User: I want to learn what makes a binder better against one target, the PfkB domain protein from Thermaceae. The binder is a 71-residue minibinder.
Target sequence: MRFFVIGDVSVDLMYFVDAMPGPGEETPAQRALIKPGGAAATVAANLASLGHKVALAARVGTGPFREAALVNLKRVGVDLSHLQEDEERPTSSILVFVIAGGERTMVSSASASRHLDAAAFKARALDQVDAVVVSAYALAGGPSREYTLKVLAAATKRRLPIFADLGTGAIRAAGEHLLEDLRGVDYLLMNQHELAALTGEASISGGVQRLRAYGIERAVVKLGALGSMVVTPETEALVEPHVVDDVIDSTGAGDAYTAAFAATVMEGRDLLEAARRANVAGALVATHVGAQGYLVRPEDLELAASSK
Starting binder sequence: GNDDGMTDGERERRRRRLTFNITNITTQIKTLKPLLAATDPNDQEEYDFLMYLLNLGIRQLIDRIRQLAAL
How does the starting design sit?

Expert: Two binder helices carry most of the contact. At one end of helix 1, R16 and R17 form salt bridges with the target's E88 and E87, and F20 rests against E88. N21 and N24 hydrogen-bond through their side chains to the backbone of E87 and E88. Farther along, Q28 does the same with the backbone of T62 and F65, while T31, L32 and L35 cover L13, I34, P64, F65 and the target's A32. On helix 2, F49, L53 and L56 lie over P64, E67, A68 and V71, and Q60 sits against G63. Nearby, D43 and E46 pair with R31. All of this, outcomes included, is a structure prediction model's reading of the interface, not a laboratory measurement.

User: Take Q28W/L35F first, both on helix 1. What happens?

Expert: That design is predicted to impair binding by a large margin, so the parent stays as it is. Q28 had its hydrogen bonds to the T62 and F65 backbone, and L35 lay against the target's A32 and I34. The model can't place the new design with confidence, so neither new contact can be read. Both new side chains are much bulkier, and crowding is a plausible cause, but the pair can't be separated.

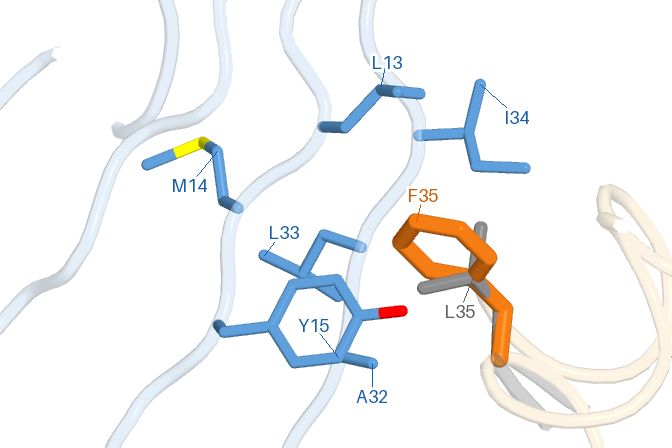
L35F in close-up, with the old side chain gray, the new one orange and target residues L13, M14, Y15, A32, L33 and I34 blue. Only one of the repeated predictions is pictured each time, with dashes for its possible hydrogen bonds; the text goes by what most predictions agree on, which may be fewer bonds.

User: And R16Y/Q60H, one swap on each helix?

Expert: It is predicted to weaken binding, and the parent is kept. R16 loses its salt bridge, leaving Y16 with only a slight touch on E88, and H60 has a similarly faint hold on G63. N21 gains a hydrogen bond to T62, which evidently doesn't compensate. Tyrosine has no positive charge to offer E88, which may be part of the cost.

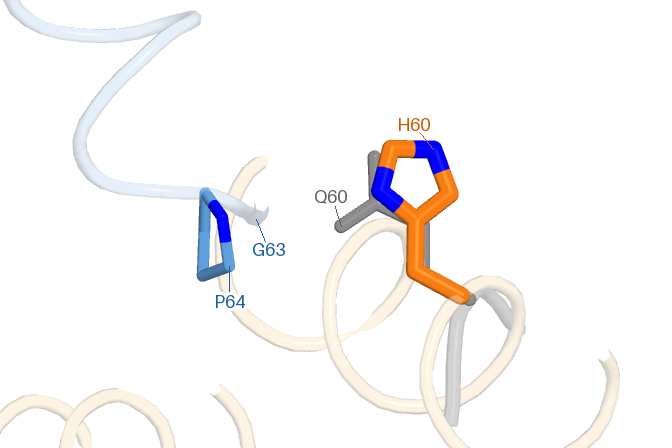
Q60H in close-up, beside target residues G63 and P64.

User: What about Q28R/L53S, again one on each helix?

Expert: Binding is predicted to be greatly impaired, so the parent is unchanged. L53 had been covering P64 and A68, and Q28 was bonded to the T62 and F65 backbone. With no trustworthy placement for the new design, the fate of those contacts is unknown. Serine is small and polar where leucine gave a greasy surface, a likely loss, though Q28R may matter as much.

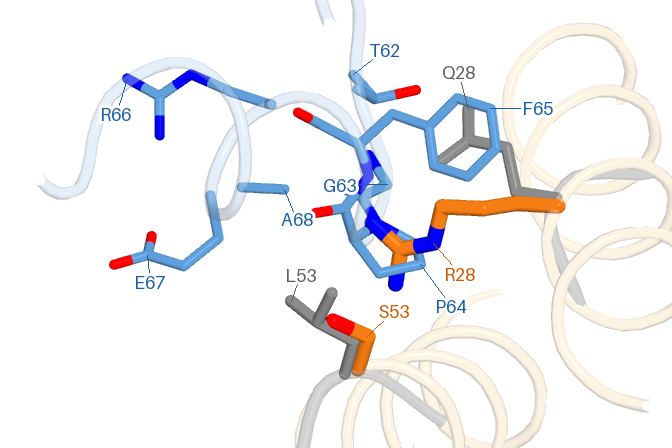
Q28R and L53S laid onto the earlier design's pose, with target residues T62, G63, P64, F65, R66, E67 and A68.

User: Now F20R/L35Q, both on helix 1.

Expert: The prediction is a large weakening of binding, and the parent stands. Oddly, both new side chains keep their neighbors: R20 stays on E88, and Q35 on the target's A32 and I34. The visible loss is next door, where R16 drops its salt bridge with E88. Polar glutamine probably suits those nonpolar neighbors less well than leucine, but the contacts alone don't account for so large a drop.

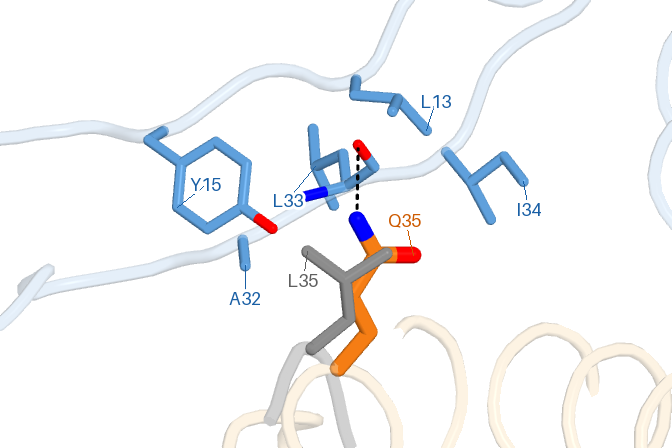
L35Q in close-up, among target residues L13, Y15, A32, L33 and I34.

User: Does F20M/L53M, a methionine on each helix, fare differently?

Expert: This one too is predicted to impair binding, less drastically, and isn't carried forward. M20 still meets E88, while M53 keeps A68 but loses P64. R16's salt bridge with E88 goes again. Losing that charge pairing is a reasonable suspect, though neither swap can be blamed alone.

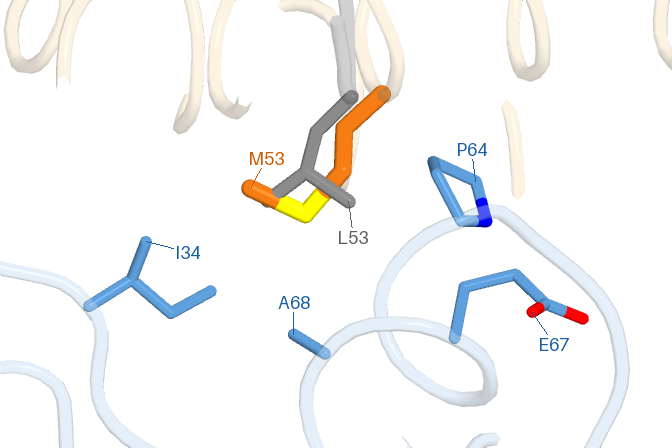
L53M in close-up, near target residues I34, P64, E67 and A68.

User: Next is T31I/P34N, in the second half of helix 1.

Expert: The design is predicted to improve binding, and it becomes the new parent. Position 31 touches L13 and F65 both before and after, and position 34 has no steady target contact either way. Isoleucine is greasier than threonine, which plausibly suits those two nonpolar residues better. What P34N contributes can't be told from the contacts.

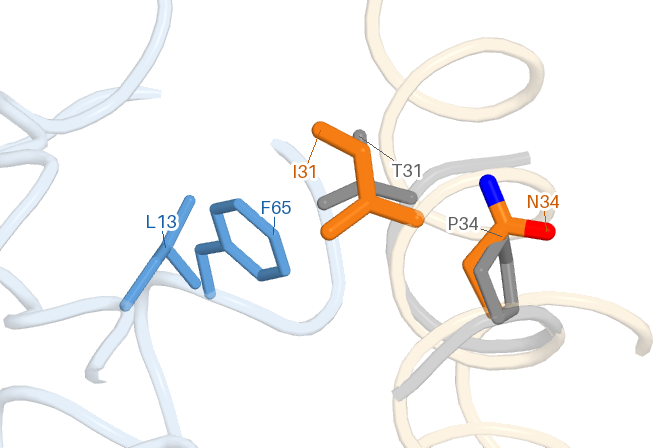
T31I and P34N in close-up, with target residues L13 and F65.

User: With I31 and N34 in place, how does L35K/G57I do?

Expert: It is predicted to weaken binding severely, so the parent remains. There, L35 sits among Y15, A32, L33 and I34 of the target, while G57, on helix 2, only grazes P64. The model finds no reliable pose for the new design. A charged lysine is a poor match for such a largely nonpolar pocket, but G57I could also be harmful.

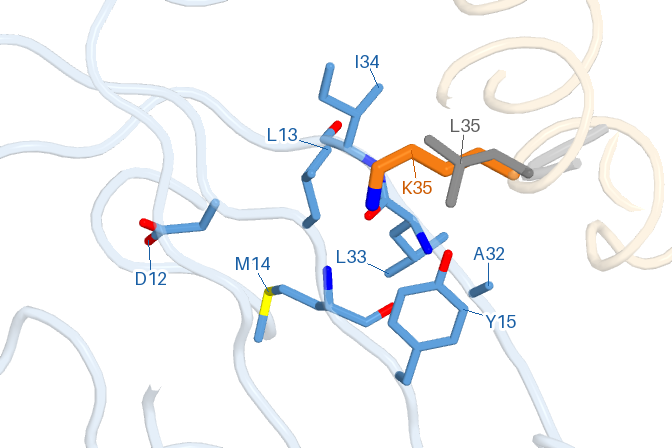
L35K laid onto the earlier design's pose, with target residues D12, L13, M14, Y15, A32, L33 and I34.

User: And I25A/T39V, on helix 1 and in the loop after it?

Expert: Binding is predicted to be essentially unchanged, and the parent is retained. I25 had only a light touch on G63 and P64, and A25 keeps a trace of the latter. Position 39 brushes the target's A32 before and after. N24 gains a hydrogen bond to T62 while L53 loses P64. Side chains with so little contact probably have little to lose.

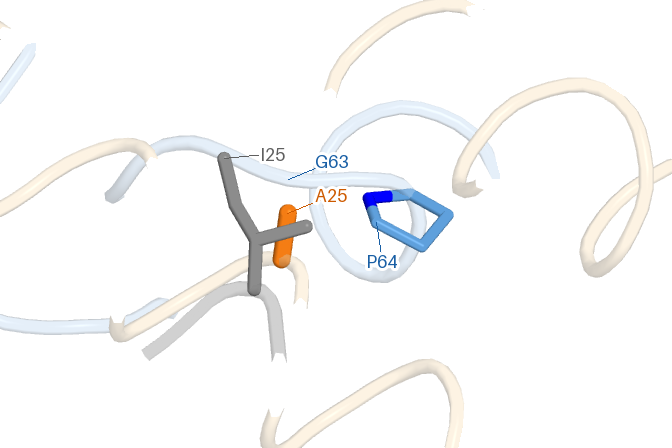
I25A in close-up, beside target residues G63 and P64.

User: Try N21Q/Q28E, both on helix 1.

Expert: That is predicted to strengthen binding, so Q21 and E28 join the parent. N21 had shifted onto T62 in this parent; Q21 instead hydrogen-bonds to the backbone of E87. E28 keeps its place by G63, P64 and F65 and its bond to the F65 backbone, but gives up the one to T62. Q60 now bonds to the T62 backbone instead. Glutamine's longer reach may help at 21, though the two swaps aren't separated.

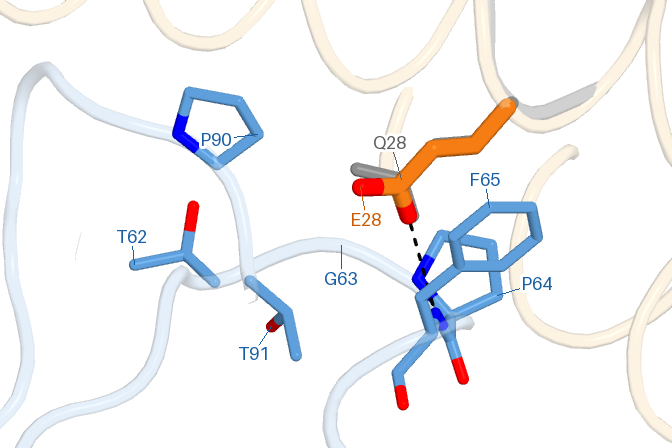
Q28E in close-up, with target residues T62, G63, P64, F65, P90 and T91.

User: What does F20L/F49M do, with one swap per helix?

Expert: No real change in binding is predicted, and the parent stays. L20 still rests on E88. F49 had covered I34, A68 and V71, whereas M49 just grazes V71; L53 regains P64. Both replacements are still nonpolar, which may be why the pair is tolerated.

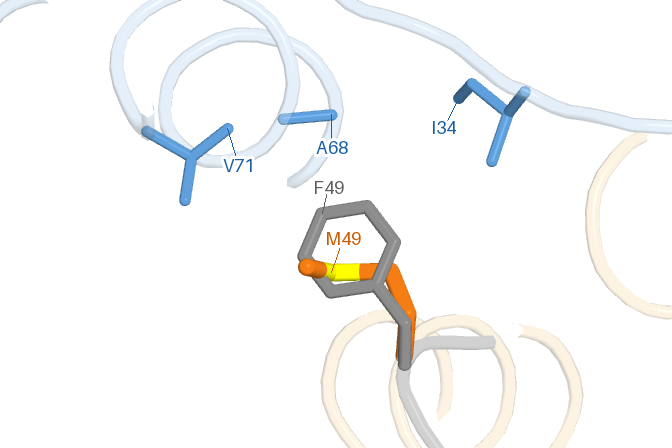
F49M in close-up, near target residues I34, A68 and V71.

User: And R17Y/G57Y?

Expert: Binding is predicted to suffer badly, so the parent is kept. R17 had a salt bridge with E87 and also lay against E88; G57 barely met P64. The new pose is too uncertain to read. Tyrosine can't replace arginine's charge beside two acids, a likely loss, but bulk at G57 is a second suspect.

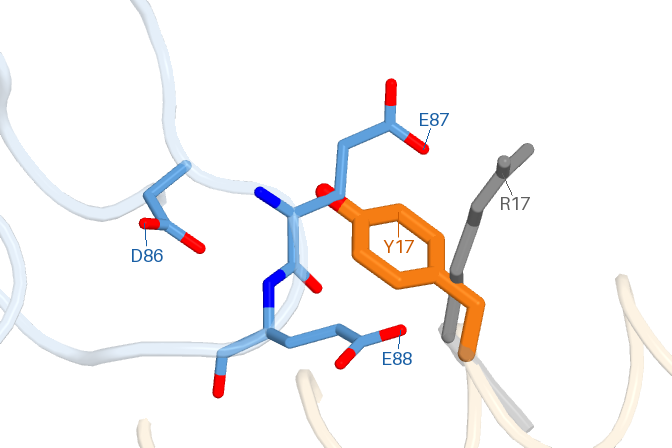
R17Y laid onto the earlier design's pose, with target residues D86, E87 and E88.

User: How about D4E/E46Q, in the leading loop and on helix 2?

Expert: It is predicted to leave binding about where it was, and the parent doesn't change. Position 4 has no steady target contact. Q46 keeps L33 and the hydrogen bond to the I34 backbone, losing only E46's salt bridge with K35. That charge pairing seems to add little here.

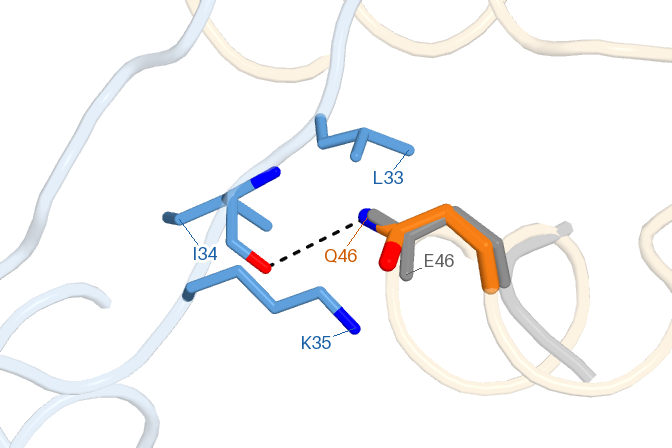
E46Q in close-up, beside target residues L33, I34 and K35.

User: Then I31Y/L32A, side by side on helix 1?

Expert: The design is predicted to impair binding, so I31 and L32 stay. Y31 still reaches L13 and F65, but A32 of the binder loses L32's hold on P64 and F65. The backbone hydrogen bond between the binder's A38 and the target's A32 also disappears. Alanine's short side chain probably leaves nonpolar surface uncovered, though I31Y may contribute.

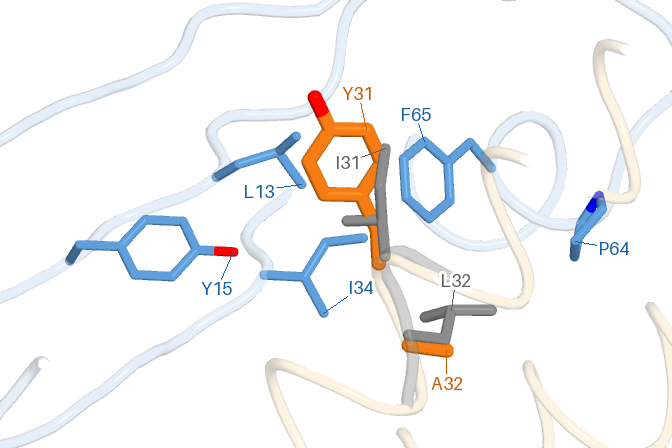
I31Y and L32A in close-up, with target residues L13, Y15, I34, P64 and F65.

User: And Q21P/A38V, toward opposite ends of helix 1?

Expert: Weaker binding is predicted, and the parent holds. P21 still touches E87 but lacks Q21's hydrogen bond to its backbone. V38 lies against the target's A32 without A38's backbone bond. R16 loses its salt bridge as well, and R17 some of its contact with E87. Proline tends to disrupt helices, which could explain the losses near position 21.

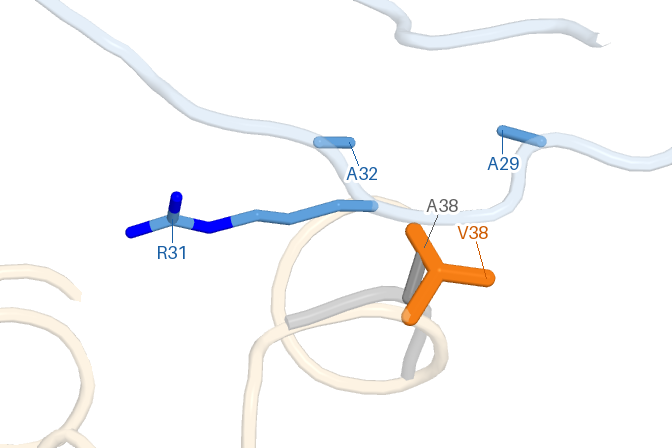
A38V in close-up, with target residues A29, R31 and A32.

User: So which design is best overall?

Expert: The parent carrying N21Q/Q28E/T31I/P34N, which is predicted to bind far better than the start.
Best binder sequence: GNDDGMTDGERERRRRRLTFQITNITTEIKILKNLLAATDPNDQEEYDFLMYLLNLGIRQLIDRIRQLAAL

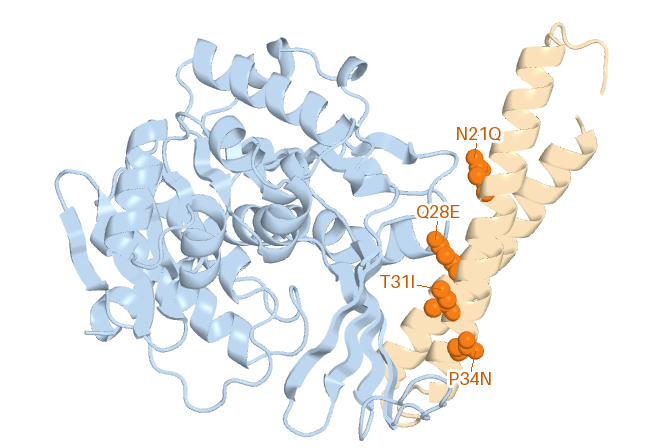
The whole complex, target pale blue and binder pale orange, with side chains that differ from the start as orange spheres.

User: What does this target want from a binder, then?

Expert: The predictions favor positive charge facing E87 and E88: keep arginine at 16 and 17. Every design that lost R16's salt bridge fared worse, though always with other changes. At 21, they favor a side chain that bonds to the E87 backbone, and not proline.

In the middle of helix 1, they favor nonpolar side chains: isoleucine at 31, and leucine at 32 and 35. Phenylalanine, glutamine and lysine at 35 all appeared in designs that fell far behind, each with a partner swap. Position 28 accepts glutamate, while tryptophan and arginine there came with large losses.

On helix 2, leucine at 53 looks safer than serine or methionine, and G57 is best left small, though neither was tested alone. There is more freedom at 20, where leucine is tolerated, at 49, which accepts methionine, and at 46, where glutamine does as well as glutamate.